Mutating a minibinder against a Geminocystaceae cupin

The target is a cupin from Geminocystaceae: MAKVQNLFDNLPFLVDGEDFSELLRCENVVIERIVSSDRPYHKIYNQDHHEWIILIEGETQLKIRDDFINLKAGDYLFIAAQTPHQVIKTSPNCIWLAIHIY

The starting binder, 74 residues long, is: NRPMSPADEREVDRLGRLGQELYRQLRRAQVWAANNPSAAGPHGAATVRIREVRAMLAAARTEIRRILAKYEDQ

Predicted starting complex, target first:
Amino acid sequence: MAKVQNLFDNLPFLVDGEDFSELLRCENVVIERIVSSDRPYHKIYNQDHHEWIILIEGETQLKIRDDFINLKAGDYLFIAAQTPHQVIKTSPNCIWLAIHIY
Amino acid sequence: NRPMSPADEREVDRLGRLGQELYRQLRRAQVWAANNPSAAGPHGAATVRIREVRAMLAAARTEIRRILAKYEDQ
Repeated sequence: MAKVQNLFDNLPFLVDGEDFSELLRCENVVIERIVSSDRPYHKIYNQDHHEWIILIEGETQLKIRDDFINLKAGDYLFIAAQTPHQVIKTSPNCIWLAIHIY
Repeated sequence: NRPMSPADEREVDRLGRLGQELYRQLRRAQVWAANNPSAAGPHGAATVRIREVRAMLAAARTEIRRILAKYEDQ
């Protein structure tokens, strides 16, 4: 029997940083839920794999290479491999869905 | 950094559990607003509830930060 799960179940209550929860790992695809506090780590990511992300809840500003991009709930984008990116600002407890393609 | 007192650990745990419960309430209010346009207006019941729950979440975050600040090595 297929098990129904909900993206909004068991959300961490974060004061600082980010929480990453793996939802699926299947062959070359990893899907994770990311919850970001309004005090993200500001780490610059530059992965060797592709990533597709959608903002489910909240508002955020990303820096992707040299571009600053504002996102609101429902916005999504593709981040190609070897593309530096960083969370600059985020509303409290933003919820993201990320699909990593290896 | 130094270990947190047991009392402060319990209070942070309590506030964390409260925050998780408030998130469940927030999600229910958001679904309510999405399914009921009249409740989603500027003064609608769901809009008011969302604002209230977000304020409670902010207060819980502030209190956890206050407690954790006691243990930051600065």

All structures and binding outcomes here are computed predictions, and none has been checked by experiment.

The first mutant is Q20R+Y23T, in the binder's first helix. Gln20 only grazes the target's Leu11, Pro12 and Phe13, while Tyr23 rests against target Leu11 and Asn93. The pair leaves the binder's predicted hold on the target far tighter than at the start. Thr23 keeps the Leu11 contact and gives up Asn93, and Arg20 merely brushes Phe13. No added contact explains the gain, though a smaller side chain at position 23 may let the helix settle better. This mutant becomes the template, the best design so far, on which further mutations are made and judged.

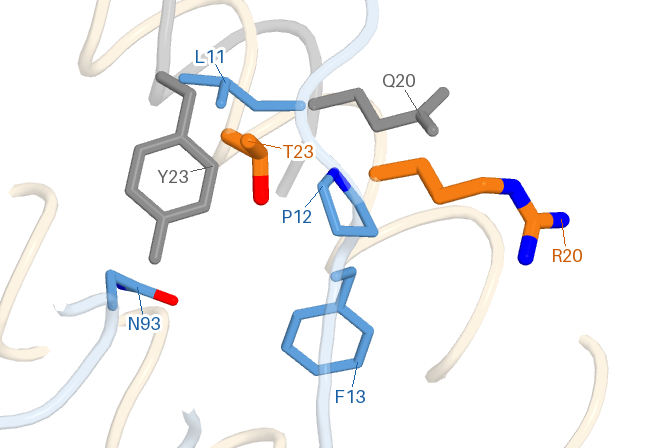
Q20R+Y23T near target Leu11, Pro12, Phe13 and Asn93, with old side chains gray, new ones orange and target residues blue. Only one of the repeated predictions is pictured each time, with dashes for its possible hydrogen bonds; a bond that most other predictions lack is treated as absent in the text.

R27E+R65E reverses a charge on each helix. Arg27 lies against target Phe8. Arg65 hydrogen-bonds to the backbone of target Val15, forms salt bridges with Asp16 and Asp38, and leans on both Val15 and the like-charged Arg39. On this prediction, the mutations would make binding much weaker. The mutant cannot be placed reliably on the target, so its contacts are unknown. Repulsion between Glu65 and the target's aspartates is a plausible contributor.

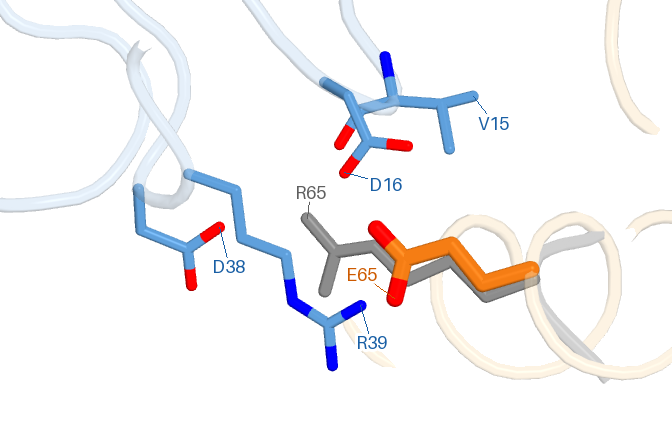
R65E, laid onto the template's pose, beside target Val15, Asp16, Asp38 and Arg39.

R61V+R65Q replaces Arg65 together with its second-helix neighbor Arg61, which contacts target Phe13 and Val15. The mutant is expected to fall short of the template in binding. Val61 retains only Phe13. Gln65 hydrogen-bonds to Asp38 and the Val15 backbone but, being neutral, forms no salt bridges. Elsewhere, binder Arg27 gains a salt bridge to target Asp9, and binder Gln30 loses its hydrogen bond to target Glu57. The new interactions apparently cannot repay the lost charge pairing and packing.

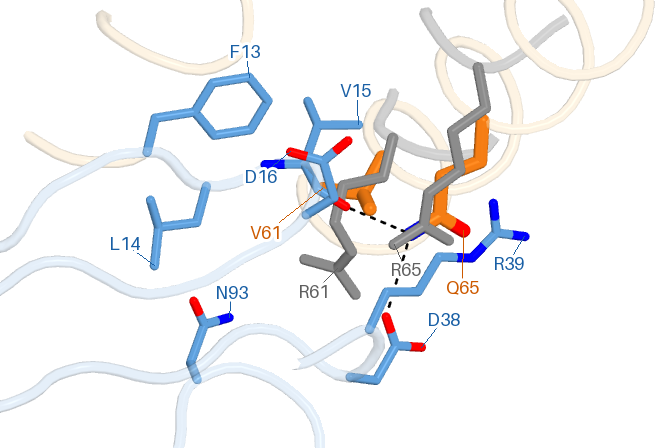
R61V+R65Q with target residues including Phe13, Val15, Asp16 and Asp38.

R20G+I64V removes the Arg20 side chain, which skims target Phe13, and shortens Ile64, which sits against target Phe13 and Val15. The predicted classification is affinity-reducing. Gly20 remains marginal to the interface, and Val64 reaches only Val15. The lost Phe13 contact may be responsible, although glycine could also destabilize the first helix.

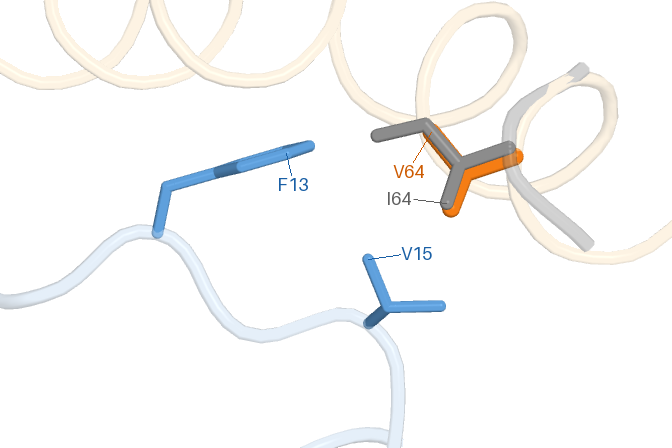
I64V beside target Phe13 and Val15.

L26F+I64Y puts aromatic rings in place of Leu26, which lightly touches target Asn93, and Ile64, the partner of Phe13 and Val15. As far as modelled binding goes, the pair is strongly detrimental. Phe26 only grazes target Glu57, and Tyr64 keeps Val15 but loses Phe13, while binder Arg61 gains a hydrogen bond to Asn93. Both a smaller and a larger residue at position 64 give up Phe13, suggesting that isoleucine's shape matters more than bulk.

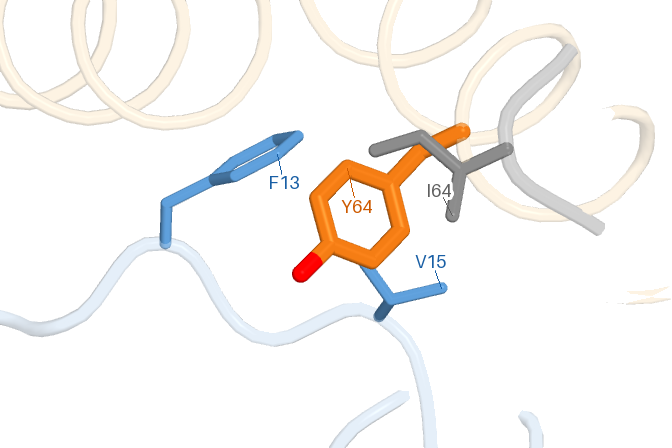
I64Y beside target Phe13 and Val15.

L15M+R65K changes Leu15, at the fringe of target Phe13, and swaps the aspartate-bridging Arg65 for another positive residue. The computed hold on the target is looser than the template's. Met15 stays at the fringe. Lys65 keeps the Asp38 salt bridge but loses Asp16 and the Val15 backbone hydrogen bond. Binder Arg61 trades its Val15 contact for a bond to the backbone of target Leu14, and binder Gln30 no longer bonds to Glu57. Charge alone may be insufficient at position 65, where arginine's broad guanidinium group can engage more partners than lysine's amine.

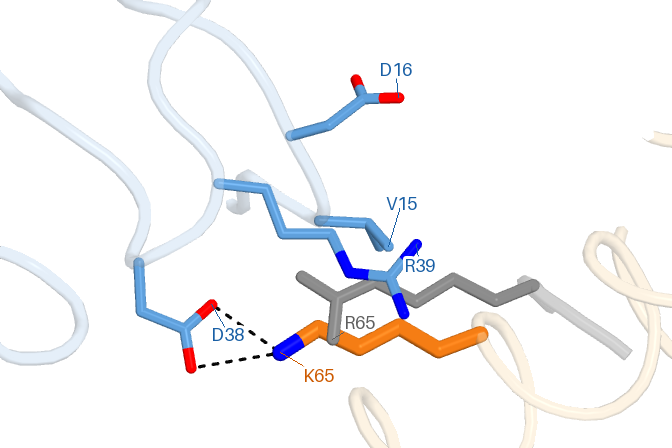
R65K among target Val15, Asp16, Asp38 and Arg39.

L26Y+R65M enlarges Leu26, near target Asn93, and replaces Arg65, with its salt bridges and backbone bond, by a nonpolar chain. The prediction is that binding would be far weaker. No dependable bound arrangement emerges. Methionine cannot reproduce arginine's polar interactions, which is a likely cause, but Tyr26 may share the blame.

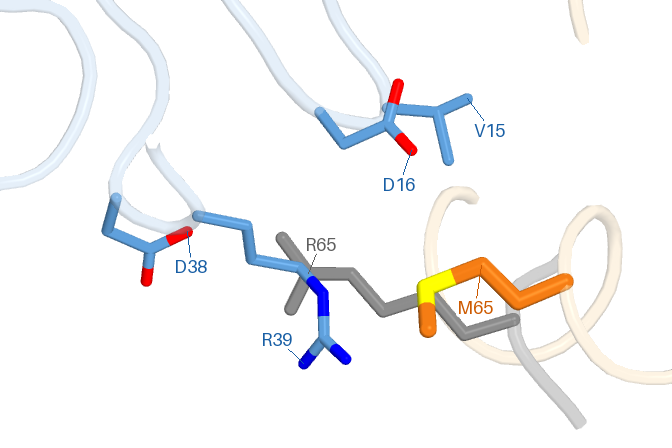
R65M with target Val15, Asp16, Asp38 and Arg39.

R27A+L57G trims two residues that cover aromatic rings, Arg27 on target Phe8 and Leu57 on target Phe13. Given these mutations, the binder is expected to fall far short of the template. Ala27 and Gly57 scarcely reach those rings. Uncovering the hydrophobic surfaces probably costs binding energy, and glycine may also loosen the second helix.

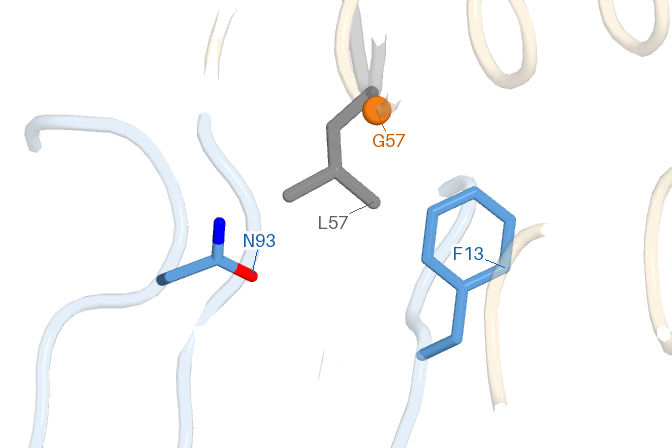
L57G near target Phe13 and Asn93.

R61A+R65Q again alters the arginines facing the target's Phe13, Val15 and aspartates. It is classed by prediction as strongly affinity-reducing. Ala61 contacts only Phe13, Gln65 hydrogen-bonds to Asp16 but not to the Val15 backbone, and binder Leu26 settles against target Asn93. This mutant differs from R61V+R65Q only at position 61 and suffers a larger setback, so side-chain bulk there seems useful.

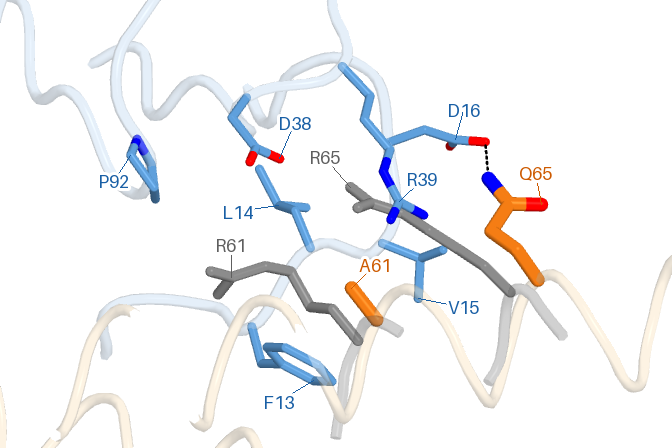
R61A+R65Q with target residues including Phe13, Val15, Asp16 and Asp38.

R20N+R65W changes Arg20, in glancing contact with target Phe13, and Arg65, paired with target Asp16 and Asp38. For predicted binding, this is highly detrimental. The mutant's position on the target is too uncertain to assign contacts. A rigid, uncharged indole is presumably a poor substitute for arginine between two carboxylates.

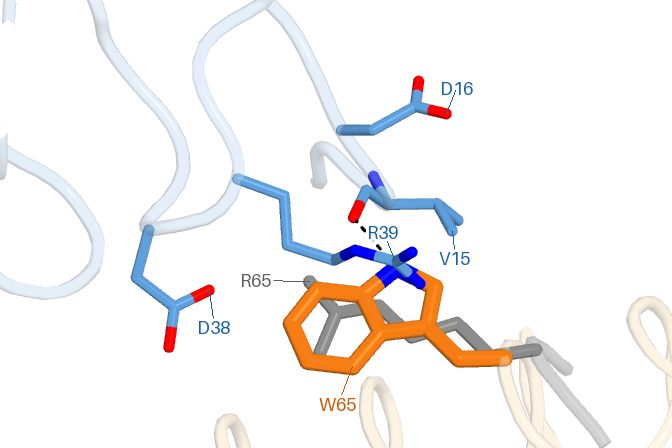
R65W with target Val15, Asp16, Asp38 and Arg39.

R27W+Q30R replaces Arg27, lying on target Phe8, and Gln30, hydrogen-bonded to Glu57 on a target strand. Together they leave the modelled grip looser than the template's. Yet Trp27 contacts target Phe8, Leu11 and Glu57, Arg30 forms a salt bridge with Glu57, and binder Arg61 reaches target Pro92. These contacts do not explain the result, a reminder that a busier interface need not be a better one.

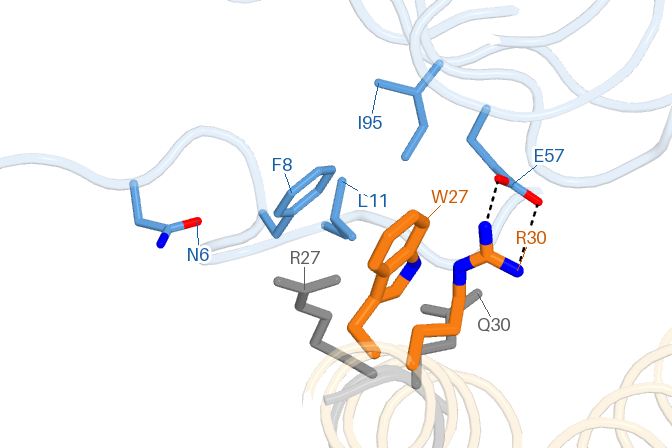
R27W+Q30R with target residues including Phe8, Leu11 and Glu57.

G16L+T23V alters Gly16, which hardly meets target Phe13, and Thr23, which rests on target Leu11. On this prediction, binding would be stronger. Leu16 now lies against Phe13, Val23 contacts both Leu11 and Phe13, and binder Arg61 adds target Pro92. Leucine supplies a nonpolar side chain where there was none, and valine replaces threonine's hydroxyl with a methyl group, so either or both may help bury this hydrophobic loop. The mutant becomes the template.

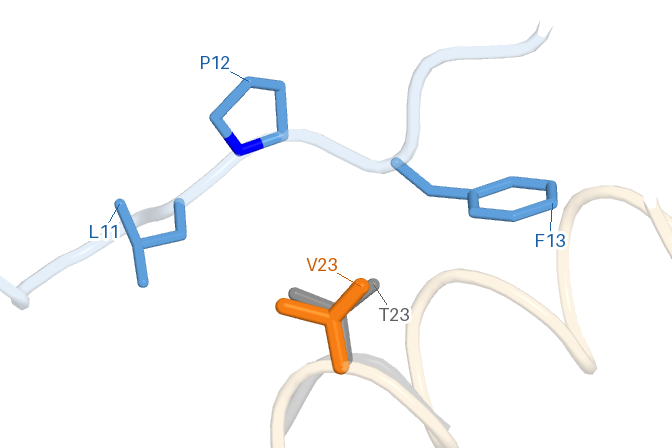
T23V beside target Leu11, Pro12 and Phe13.

R20Q+L68R restores glutamine in place of Arg20, which skims target Phe13, and changes Leu68, which has no lasting target contact. The mutant is expected to surpass the template in binding. Gln20 hydrogen-bonds to the backbone of target Leu11 and Phe13, while Arg68 only brushes target Val15. The hydrogen bonds are the likelier explanation, though Arg68 may contribute. Gln20 makes no such bonds in the starting binder, so its value probably depends on its neighbors. Both mutations are carried into the template.

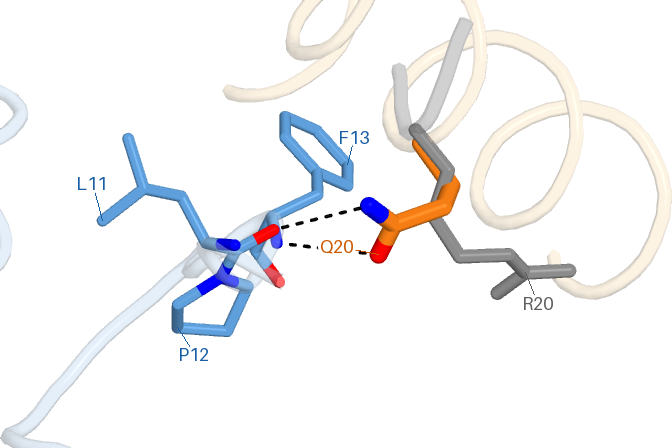
R20Q beside target Leu11, Pro12 and Phe13.

R61S+R65N shortens Arg61, now against target Phe13, Val15 and Pro92, and Arg65, still bridging the target's aspartates. The computed classification is strongly affinity-reducing. Ser61 retains only Val15, and Asn65 makes just faint contacts. Elsewhere, binder Arg27 pairs with target Glu57, binder Gln30 touches Glu57 without its hydrogen bond, and binder Arg54 meets Pro92. The short polar replacements seem unable to span the distance the arginines cover.

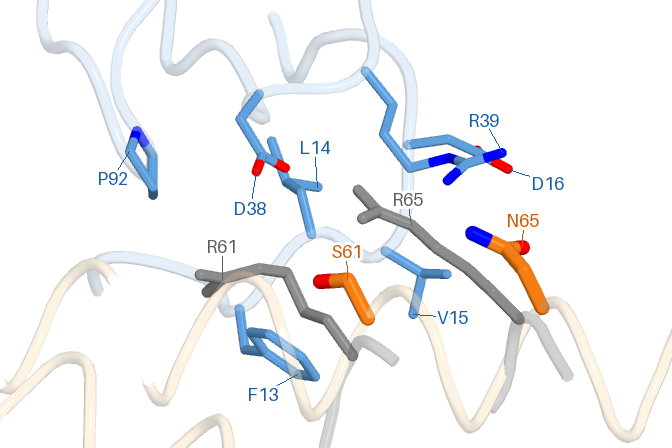
R61S+R65N with target residues including Phe13, Val15, Asp38 and Pro92.

L15M+R68V changes two peripheral residues, Leu15 near target Phe13 and Arg68 near target Val15. As far as predicted binding goes, the pair is detrimental. Met15 still only grazes Phe13, and Val68 has no persistent contact. Such small differences offer little explanation, although Arg68 might provide longer-range attraction to the target's aspartates.

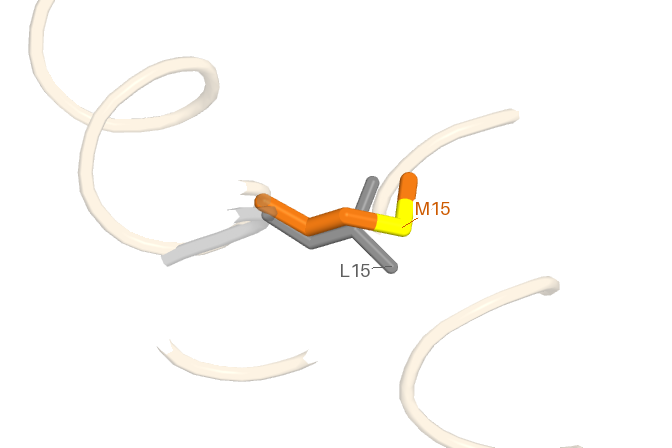
L15M, with no target residue close enough to be drawn.

V23Y+R65Q returns tyrosine in place of Val23, which contacts target Leu11 and Phe13, and neutralizes the salt-bridging Arg65. The predicted hold is far looser than the template's. Tyr23 touches target Leu11, Pro12 and Asn93 but not Phe13, and Gln65 rests on Val15 and Arg39 without polar bonds. Binder Ile64 loses Phe13 and Arg61 loses Pro92, although Gln20 and Arg27 gain contacts. The bulky ring may shift the binder, compounding the loss of the salt bridges.

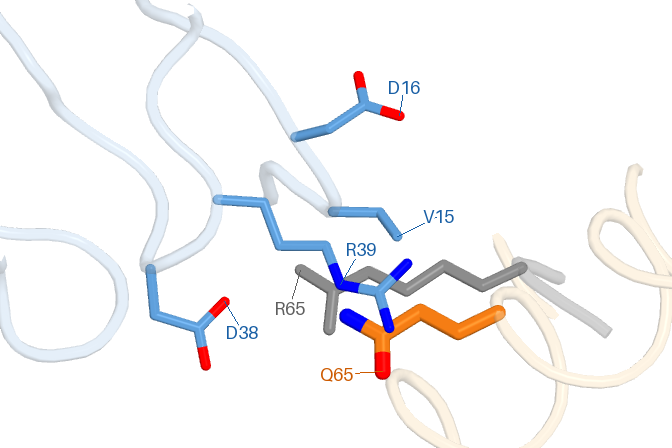
R65Q among target Val15, Asp16, Asp38 and Arg39.

The best design overall is the template produced by R20Q+L68R. It differs from the start by G16L+Y23V+L68R, has a confidently modelled interface, and is predicted to bind far better. Its sequence is: NRPMSPADEREVDRLLRLGQELVRQLRRAQVWAANNPSAAGPHGAATVRIREVRAMLAAARTEIRRIRAKYEDQ

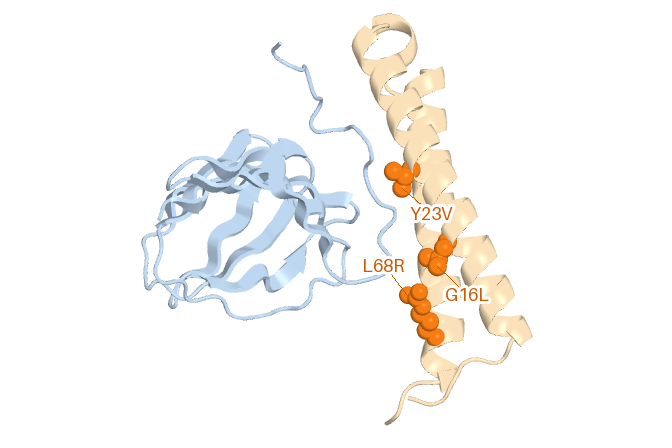
The final complex, with the target pale blue, the binder pale orange and the side chains that differ from the start as orange spheres.

The predictions favor a binder that surrounds the target's Leu11, Phe13 and Val15 with well-fitted nonpolar surface. That means leucine at binder positions 16 and 57, compact valine at 23, isoleucine at 64 and the long arginine chain at 61. Around this core they favor Gln20 bonding to the loop backbone, Arg27 over target Phe8, Gln30 bonding to target Glu57 and, more tentatively, arginine at 68. The most consistent preference is for Arg65, which joins the target's Asp16, Asp38 and Val15 backbone; every mutant lacking it fares worse, even with lysine. Because the mutations come in pairs, these individual roles remain inferences. The predictions disfavor replacing Arg65, trimming the side chains that enclose Phe13, and putting large aromatic residues at positions 23, 26, 27 or 64.